# Shaping a nanobody against a DUF4256 domain-containing protein

The starting design is a 113-residue nanobody that sits against the N-terminus and an acidic surface of its target, a DUF4256 domain-containing protein.

Target sequence: METEVLLNILKERINKSAFVNVEWDKIEDKISKDDKIIQALDYMEETEGEPNIVSYDDKNDKYIIMDTSKESPNRRSYCYDDKALQSRKKNKPENSAMKICEQYGLTMLNEGEYKFLQSLGDFDLKTSSWLLTPDSIRNLGGAIFGDKRYNTCFIYHNGADSYYAARGFRAKIEI

Starting nanobody: QVQLQESGGGLVQAGGSLRLSCAASGNIASIYYFGWYRQAPGKEREFVAAILKDGKAYYADSVKGRFTISRDNAKNTVYLQMNSLKPEDTAVYYCASHSKKYWGQGTQVTVSS

Co-folded model of the target and the binder:
């Protein structure tokens, strides 16, 4: 979408759901001068991730933007990564979650980051989200995902090659 | 894959009105972003208007108050109502979707003085 429109959408979202106090002119400057950030934010918005600023790392002067949509963003029905995708003989999904992250400059949320997001509100009440999976699990063929049920954040496992219509992934970018 | 086709362009006198249509393939109810853009001869393509899935609309300052973007999910069509047309509105008008990934072929709008 047009960068001016994208920035206006983000500005309105920050004002409506302010997790962090920000100086808008600083945020606009950080985004506008970096085409990779614009591409990532555009993709997060286009897939209905509702990206918003959720924290600030003042030591490094970095704002953390996460997908804050109530349900997993509209990038679902993907297996975990490209290795899992290429291992399928039948019913191949169009892409994998980790490959999409690489293509658009996104970082998939890990378990700690996901639990932080779930401390800010109620997310994934009907859907679930792949999480950045530790090598110790992935090397054994698995991947992890999370949701919230019974007012409790759960972390689950499945085969990395699995995919479901109600499973997407959540990502972050730093600006 | 989304295919976009503009129509409704033509010749109009200054102060007149036109309505552009952008017909989309598939079900547009799931498509998050539509935009109208225009390109005058020898100029870069510029933003005109955008509409989101929830109906929120955005306009370039040069057209605000004169142009209205809308979408009709039942007809799989996005509209641009152009009122109080000026000679500087003369351009090829393009419809775009999916963060400007998909573009129509364009429709010519010519505003005579």
């Amino acid at each position: 979408m047009e960068t001016e429109v994208l920035l206006n959408i983000l500005k309105e979202r920050i004002n409506k759901s302010a997790f962090v106090n920000v100086e808008w002119d600083k945020i606009e400057d950080k985004i506008s001068k970096d085409d990779k950030i614009i591409q990532a934010l555009d993709y997060m918005e286009e897939t209905e991730g509702e990206p918003n600023i959720v924290s600030y790392d003042d030591k490094n002067d970095k704002y953390i933007i996460m997908d804050t949509s109530k349900e997993s963003p509209n990038r679902r029905s993907y297996c975990y990564d490209d290795k899992a995708l290429q291992s399928r003989k039948k019913n191949k999904p169009e892409n994998s979650a980790m490959k999409i992250c690489e293509q658009y400059g996104l970082t998939m949320l890990n378990e700690g980051e996901y639990k932080f997001l779930q401390s800010l509100g109620d997310f994934d009440l009907k859907t679930s989200s792949w999480l950045l999976t530790p090598d110790s699990i992935r090397n054994l063929g698995g991947a992890i995902f999370g949701d919230k049920r019974y007012n409790t954040c759960f972390i689950y496992h499945n085969g990395a090659d699995s995919y479901y219509a109600a499973r997407g992934f959540r990502a972050k970018i730093e600006i | 894959q989304v295919q976009l086709q503009e129509s409704g362009g033509g010749l109009v006198q200054a102060g007149g009105s036109l309505r552009l249509s952008c017909a989309a393939s598939g079900n547009i109810a799931s498509i998050y972003y539509f935009g109208w853009y225009r390109q005058a001869p020898g100029k870069e393509r510029e933003f005109v208007a955008a509409i989101l899935k929830d109906g929120k609309a955005y306009y370039a300052d040069s057209v605000k108050g004169r142009f209205t973007i809308s979408r009709d999910n039942a007809k799989n069509t996005v509209y641009l109502q152009m009122n109080s047309l000026k000679p500087e509105d003369t351009a090829v008008y393009y419809c775009a979707s999916h963060s400007k990934k998909y573009w129509g072929q364009g429709t010519q709008v010519t505003v005579s003085s």

Residues are numbered sequentially along each chain, not by an antibody scheme. All structures and outcomes here are computed, and none has been measured.

In CDR1, the binder's Y32 lies against target M1, E45, E46 and E48 and hydrogen-bonds to E45, while Y33 rests on M1. Framework F47 meets target E2 and V5. In CDR2, L52 touches target I9, and Y58 covers V5 and I9 and hydrogen-bonds to E12. The binder's K53, K56 and K100 form salt bridges with target E48, E12 and E2, respectively. CDR3's S99 hydrogen-bonds to target D42, E46 and the backbone of M1.

Each mutant is compared with the parent, the best design so far.

## 1. Y58K/S99Q/K100R

Is it true that Y58K/S99Q/K100R would leave binding unaffected? No, predicted binding drops sharply.

The mutant cannot be placed reliably on the target, so its contacts are unknown. The swaps remove the ring over target V5 and I9, enlarge a serine that bonds to M1, D42 and E46, and reshape the charge facing E2. Any of them could be responsible.

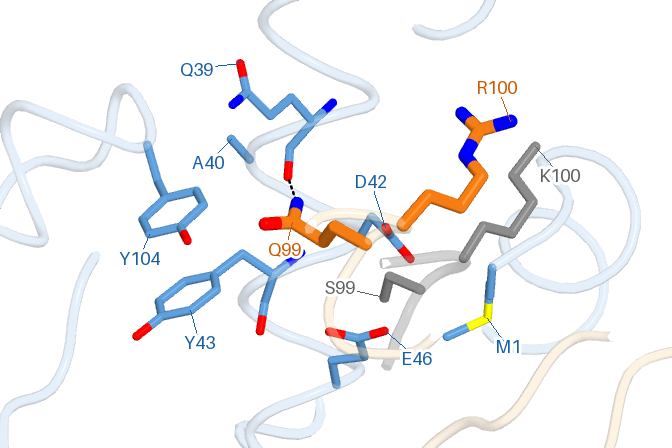
S99Q and K100R are shown near target M1, D42 and E46, with old side chains gray, new ones orange and target residues blue. Each close-up shows one of several predicted models, with close polar atoms joined by dashes; the text goes by what most predictions agree on, which may be fewer bonds.

## 2. S30R

Say we engineer S30R into the binder: gain, loss, or no real change? No real change is predicted.

S30 in CDR1 has no steady contact, and the arginine only grazes target N74. A positive charge might suit an acidic surface, but here it finds no partner. The parent stays.

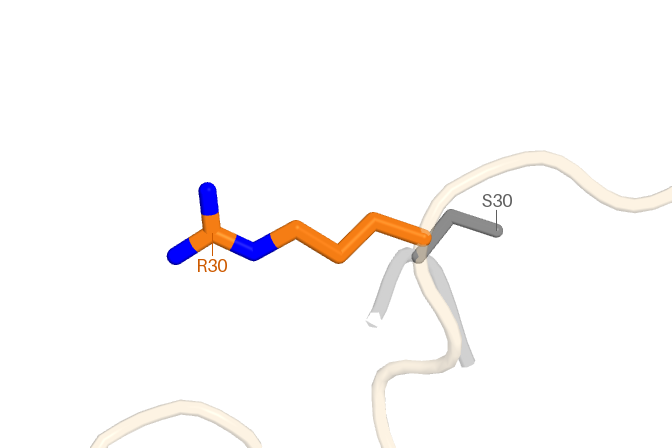
S30R is shown, with no target residue close enough to draw.

## 3. A29G/S30N/F34M

Is A29G/S30N/F34M likely to hurt the interaction? No, predicted binding stays about the same.

None of these CDR1 positions holds a steady contact with the target before or after, which probably explains the tolerance. The swaps are not kept.

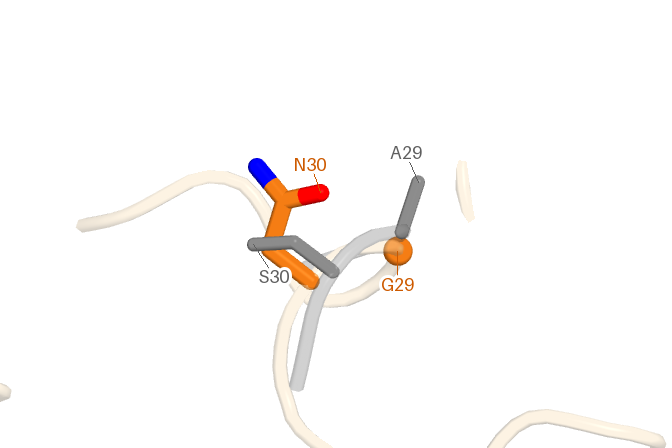
S30N and A29G are shown, with no target residue in drawing range.

## 4. Y32Q

Would Y32Q leave binding unaffected? Yes, essentially, according to the prediction.

Glutamine keeps the tyrosine's hydrogen bond to target E45 and still lies against E46 and E48. Contact with M1 goes, as does a hydrogen bond from the binder's S99 to target E46. A polar amide seems an adequate substitute for the ring among these glutamates, but the parent stays.

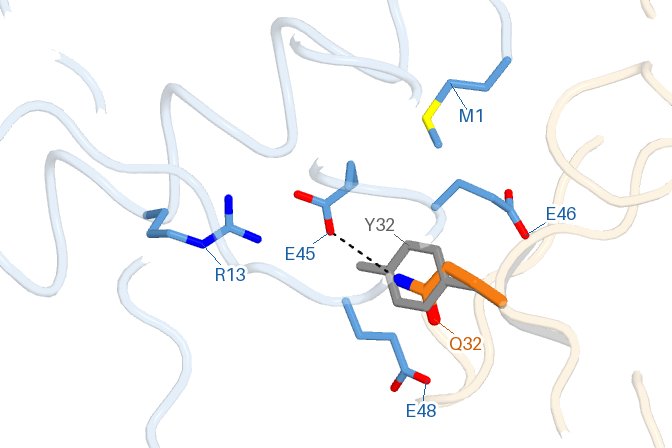
Y32Q is shown with target M1, E45, E46 and E48.

## 5. A50W

Say we put A50W into the binder: does it gain, lose or hold? It suffers a large predicted loss.

A50 in CDR2 has no steady target contact, yet with tryptophan there the model finds no dependable arrangement of the complex. The bulky ring may crowd neighboring binder residues or the target's N-terminal stretch. A position without contacts does not necessarily have room to spare.

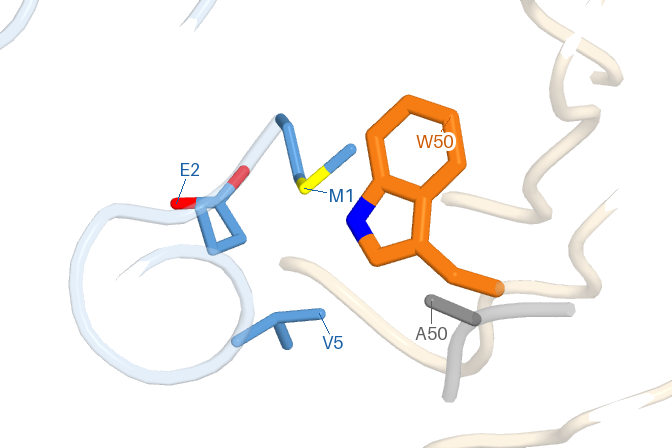
A50W is shown with target M1, E2 and V5.

## 6. Y58F

Is Y58F likely to hurt the interaction? No, it is predicted to help.

Removing the hydroxyl costs the hydrogen bond to target E12, but the ring stays on V5 and I9 and now meets N8 too. The binder's S99 also loses a hydrogen bond to target E46. Nonpolar fit against this helix apparently matters more than the hydroxyl's bond, perhaps because the binder's K56 already pairs with E12. This mutant becomes the parent.

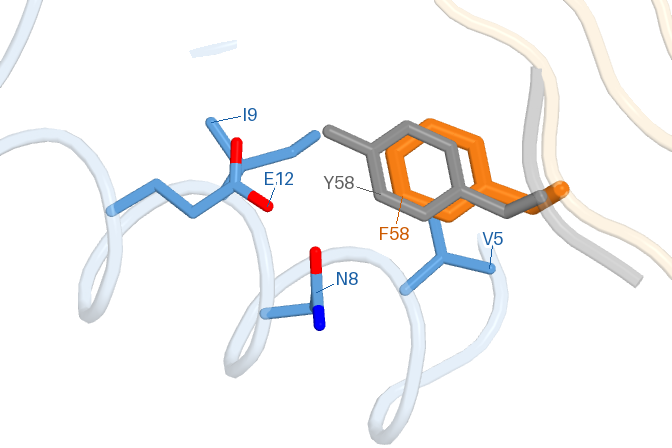
Y58F is shown with target V5, N8, I9 and E12.

## 7. K53R

Is it true that K53R would leave binding unaffected? No, binding is predicted to drop.

Lysine and arginine both form a salt bridge from CDR2 to target E48, so the contacts do not explain the loss. The parent keeps its lysine.

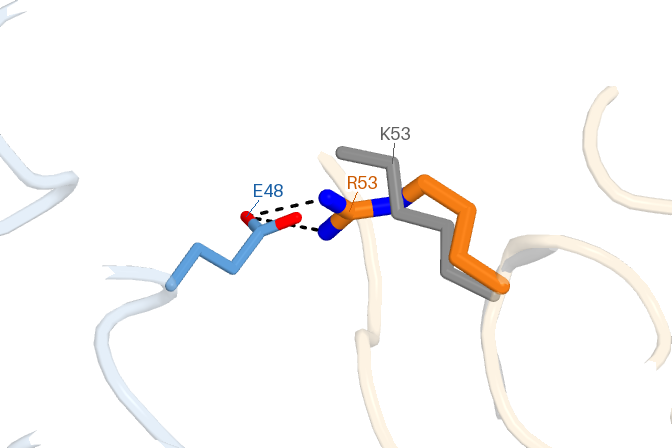
K53R is shown with target E48.

## 8. Y32F/L52I/K100W

Suppose we build in Y32F/L52I/K100W: gain, loss, or no real change? The prediction is a loss.

F32 gives up the hydrogen bond to target E45 while adding contact with M1 and I9. I52 touches target I9 as leucine does, but the binder's F58 loses hold of it. W100 lies against target M1 and E2, replacing the salt bridge to E2 with a hydrogen bond, and S99 regains its bond to target E46. Trading polar and charged groups for greasy rings may suit these glutamates poorly, though no swap can be singled out.

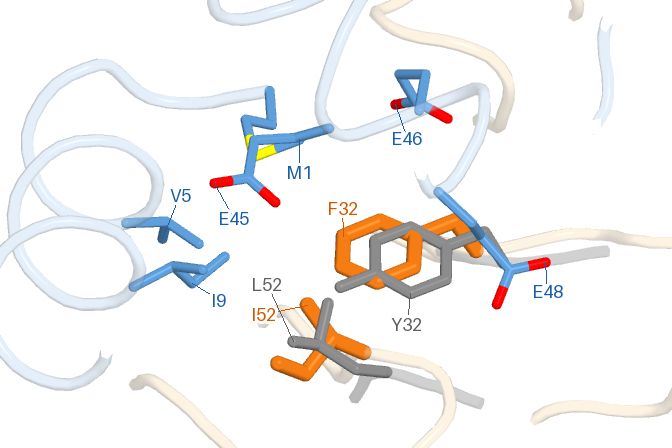
Y32F and L52I are shown with target M1, I9, E45, E46 and E48.

## 9. F58R

Is F58R likely to hurt the interaction? Yes, predicted binding falls steeply.

Arginine keeps contact with target V5 but leaves N8 and I9. It forms a salt bridge with target E12 while the binder's K56 loses its own, so the bridge merely changes hands. Renewed contacts from Y32 to target M1 and from S99 to target E46 do not compensate. The ring's coverage of the helix seems worth more than a charge.

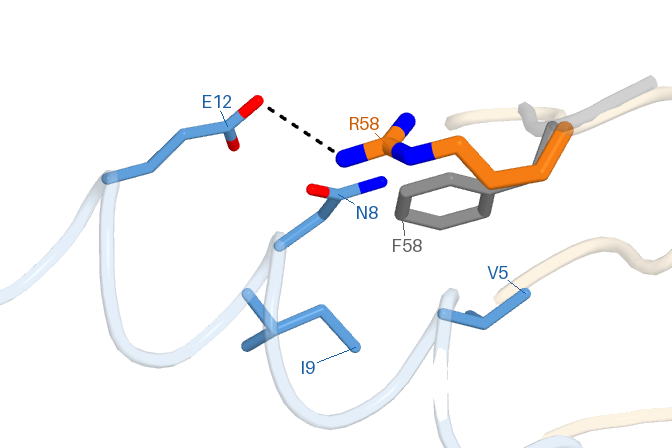
F58R is shown with target V5, N8, I9 and E12.

## 10. S30R/Y32N/K53R

Would S30R/Y32N/K53R leave binding unaffected? No, predicted binding rises.

Where serine only skims the target, R30 forms a salt bridge with E48, lies against N74 and bonds to it through the backbone, despite the like charge of target R76 nearby. N32 hydrogen-bonds to the backbone of target E45 and stays against E46 and E48. Both N32 and Y33 gain backbone hydrogen bonds with target E46. R53 keeps the bridge to E48 and also rests against it.

Tried singly, S30R is neutral and K53R unfavorable. Perhaps the smaller residue at 32 lets CDR1 settle closer and the arginines engage, but Y32N is never tested alone. All three swaps pass into the new parent.

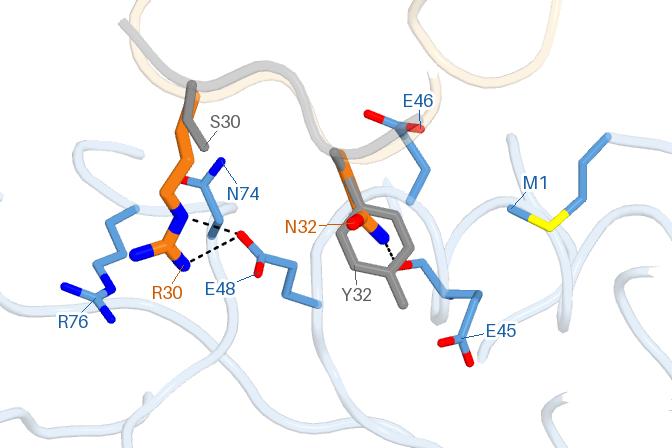
Y32N and S30R are shown with target E45, E46, E48, N74 and R76.

## 11. R30K

Say we introduce R30K: gain, loss, or no real change? A loss is predicted.

Lysine keeps the charge but loses the salt bridge to target E48 and the hold on N74, only brushing E46, N74, R76 and Y78. The binder's K100 also slips off target M1. In this parent, arginine's broad, flat tip probably spans E48 and N74 in a way lysine cannot, and R30 stays.

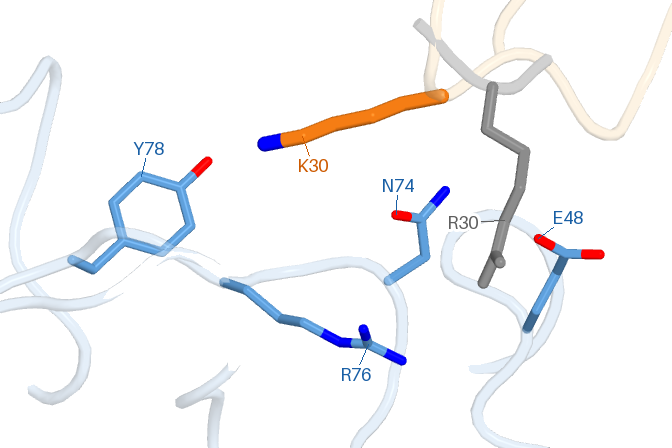
R30K is shown with target E48, N74, R76 and Y78.

## 12. Y33H/L52Y/K56L

Could Y33H/L52Y/K56L hurt the interaction? Yes, it is predicted to hurt badly.

No trustworthy binding position emerges. The swaps shrink the ring on target M1, add bulk beside I9 and remove the charge paired with E12. Each is a plausible cause, and this mutant cannot separate them.

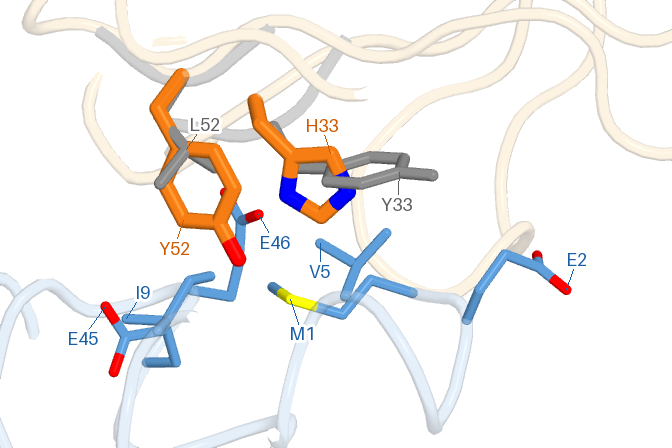
L52Y and Y33H are overlaid on the parent's pose, with target M1, V5, I9 and E46.

## 13. I31T

Is it true that I31T would leave binding unaffected? No, predicted binding drops a long way.

Both side chains barely reach target E46. Elsewhere, the binder's K100 loses contact with target M1, and R30 is no longer close to target R76. These shifts hardly account for so large an effect. Isoleucine's nonpolar bulk may support the shape of CDR1, and it is retained.

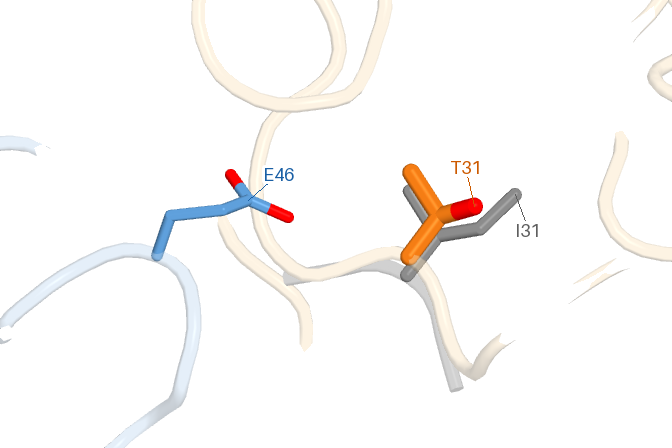
I31T is shown with target E46.

## 14. H98N

What does H98N bring: gain, loss, or no real change? It brings a predicted loss.

This CDR3 position has only marginal contact with target E46 either way. However, the binder's F58 loses contact with target N8, and K100 with target M1. Histidine may help seat the binder indirectly, and the parent keeps it.

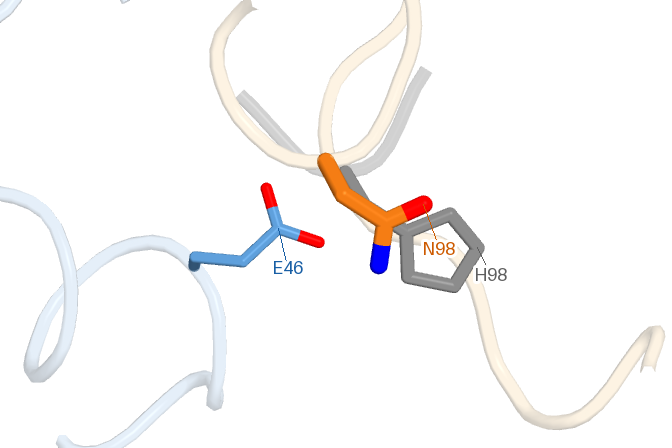
H98N is shown with target E46.

## 15. A29G

Is A29G likely to hurt the interaction? No, it should help, by the model's estimate.

Neither residue has a steady target contact, and the only addition is that the binder's S99 now rests against target E46. Glycine may let CDR1 adopt a more favorable bend, but the contacts say little. The same swap shows no benefit alongside S30N/F34M in the starting design, so context may matter. This mutant becomes the parent.

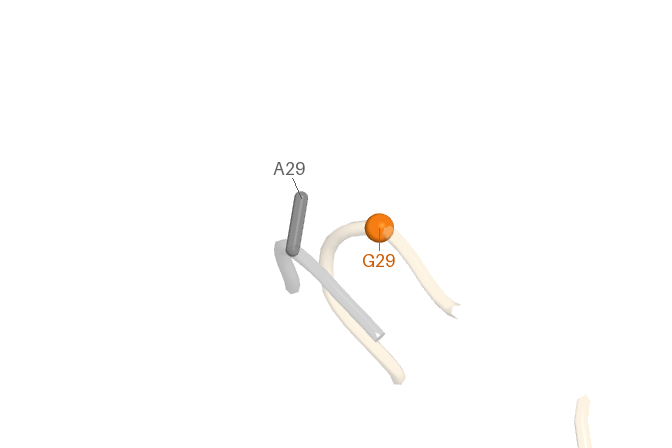
A29G is shown, with no target residue near enough to appear.

## 16. F58M

Would F58M leave binding unaffected? No, a large drop is predicted.

Methionine reaches target V5 but loses N8 and I9, and a new contact from the binder's K56 to I9 does not make up for it. Being nonpolar is apparently insufficient: like arginine, this flexible chain lacks the flat ring that spans the helix surface.

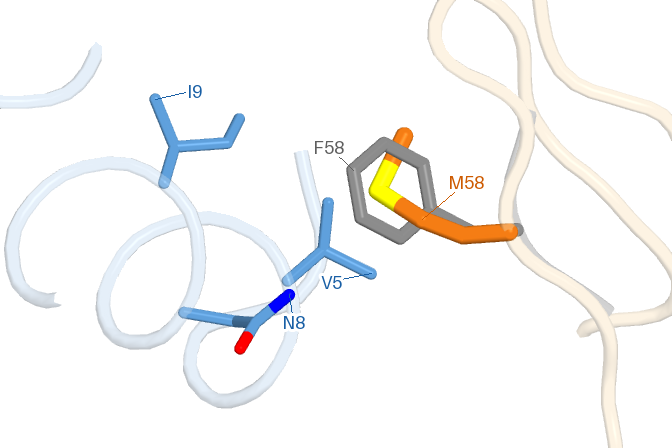
F58M is shown with target V5, N8 and I9.

## 17. N27R/I31S/Y33F

Say we engineer in N27R/I31S/Y33F: gain, loss, or no real change? The model predicts a heavy loss.

R27 turns a hydrogen bond with target E94 into a salt bridge, S31 gains a hydrogen bond to target E46, and F33 keeps the tyrosine's contacts with M1 and E46. Yet the binder's R30 loses its hold on target E48 and N74. The result with I31T makes I31S a suspect, though the swaps are not separated here.

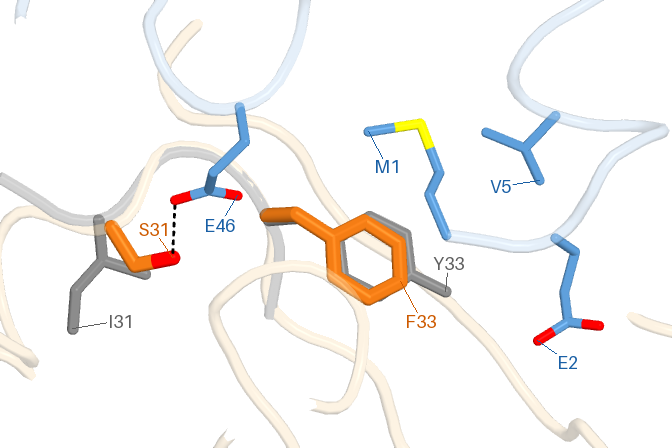
Y33F and I31S are shown with target M1, E2, V5 and E46.

## What this target wants

The best design is the mutant from trial 15, carrying A29G/S30R/Y32N/K53R/Y58F. Its interface is modelled with confidence, and its predicted binding is far better than the starting design's.

Final nanobody: QVQLQESGGGLVQAGGSLRLSCAASGNIGRINYFGWYRQAPGKEREFVAAILRDGKAFYADSVKGRFTISRDNAKNTVYLQMNSLKPEDTAVYYCASHSKKYWGQGTQVTVSS

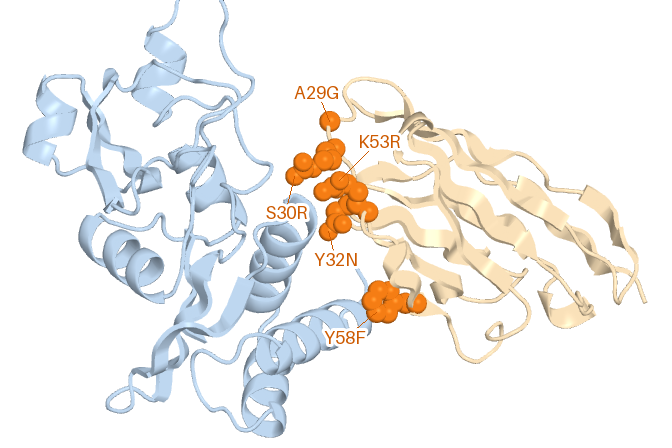
The whole final complex is shown with the target pale blue, the binder pale orange and the side chains that differ from the start as orange spheres.

The predictions favor an aromatic ring at binder position 58, preferably phenylalanine, over target V5, N8 and I9, with L52 beside it on I9. Around the target's acidic patch, they favor R30, N32 and R53 as a set: the arginines pair with E48, R30 also holds N74, and the small amide bonds to the backbone of E45.

The favored design also keeps K56 and K100 paired with target E12 and E2, and the small, polar S99 among M1, D42 and E46. The binder's Y33 covers target M1, Y37 and F47 meet E2, and N27 bonds to E94. None of these is tested by a single swap.

Away from the main contacts, the predictions favor glycine at 29, isoleucine at 31 and histidine at 98. They argue against tryptophan at 50, flexible chains at 58, a small polar residue at 31, and treating lysine and arginine as interchangeable.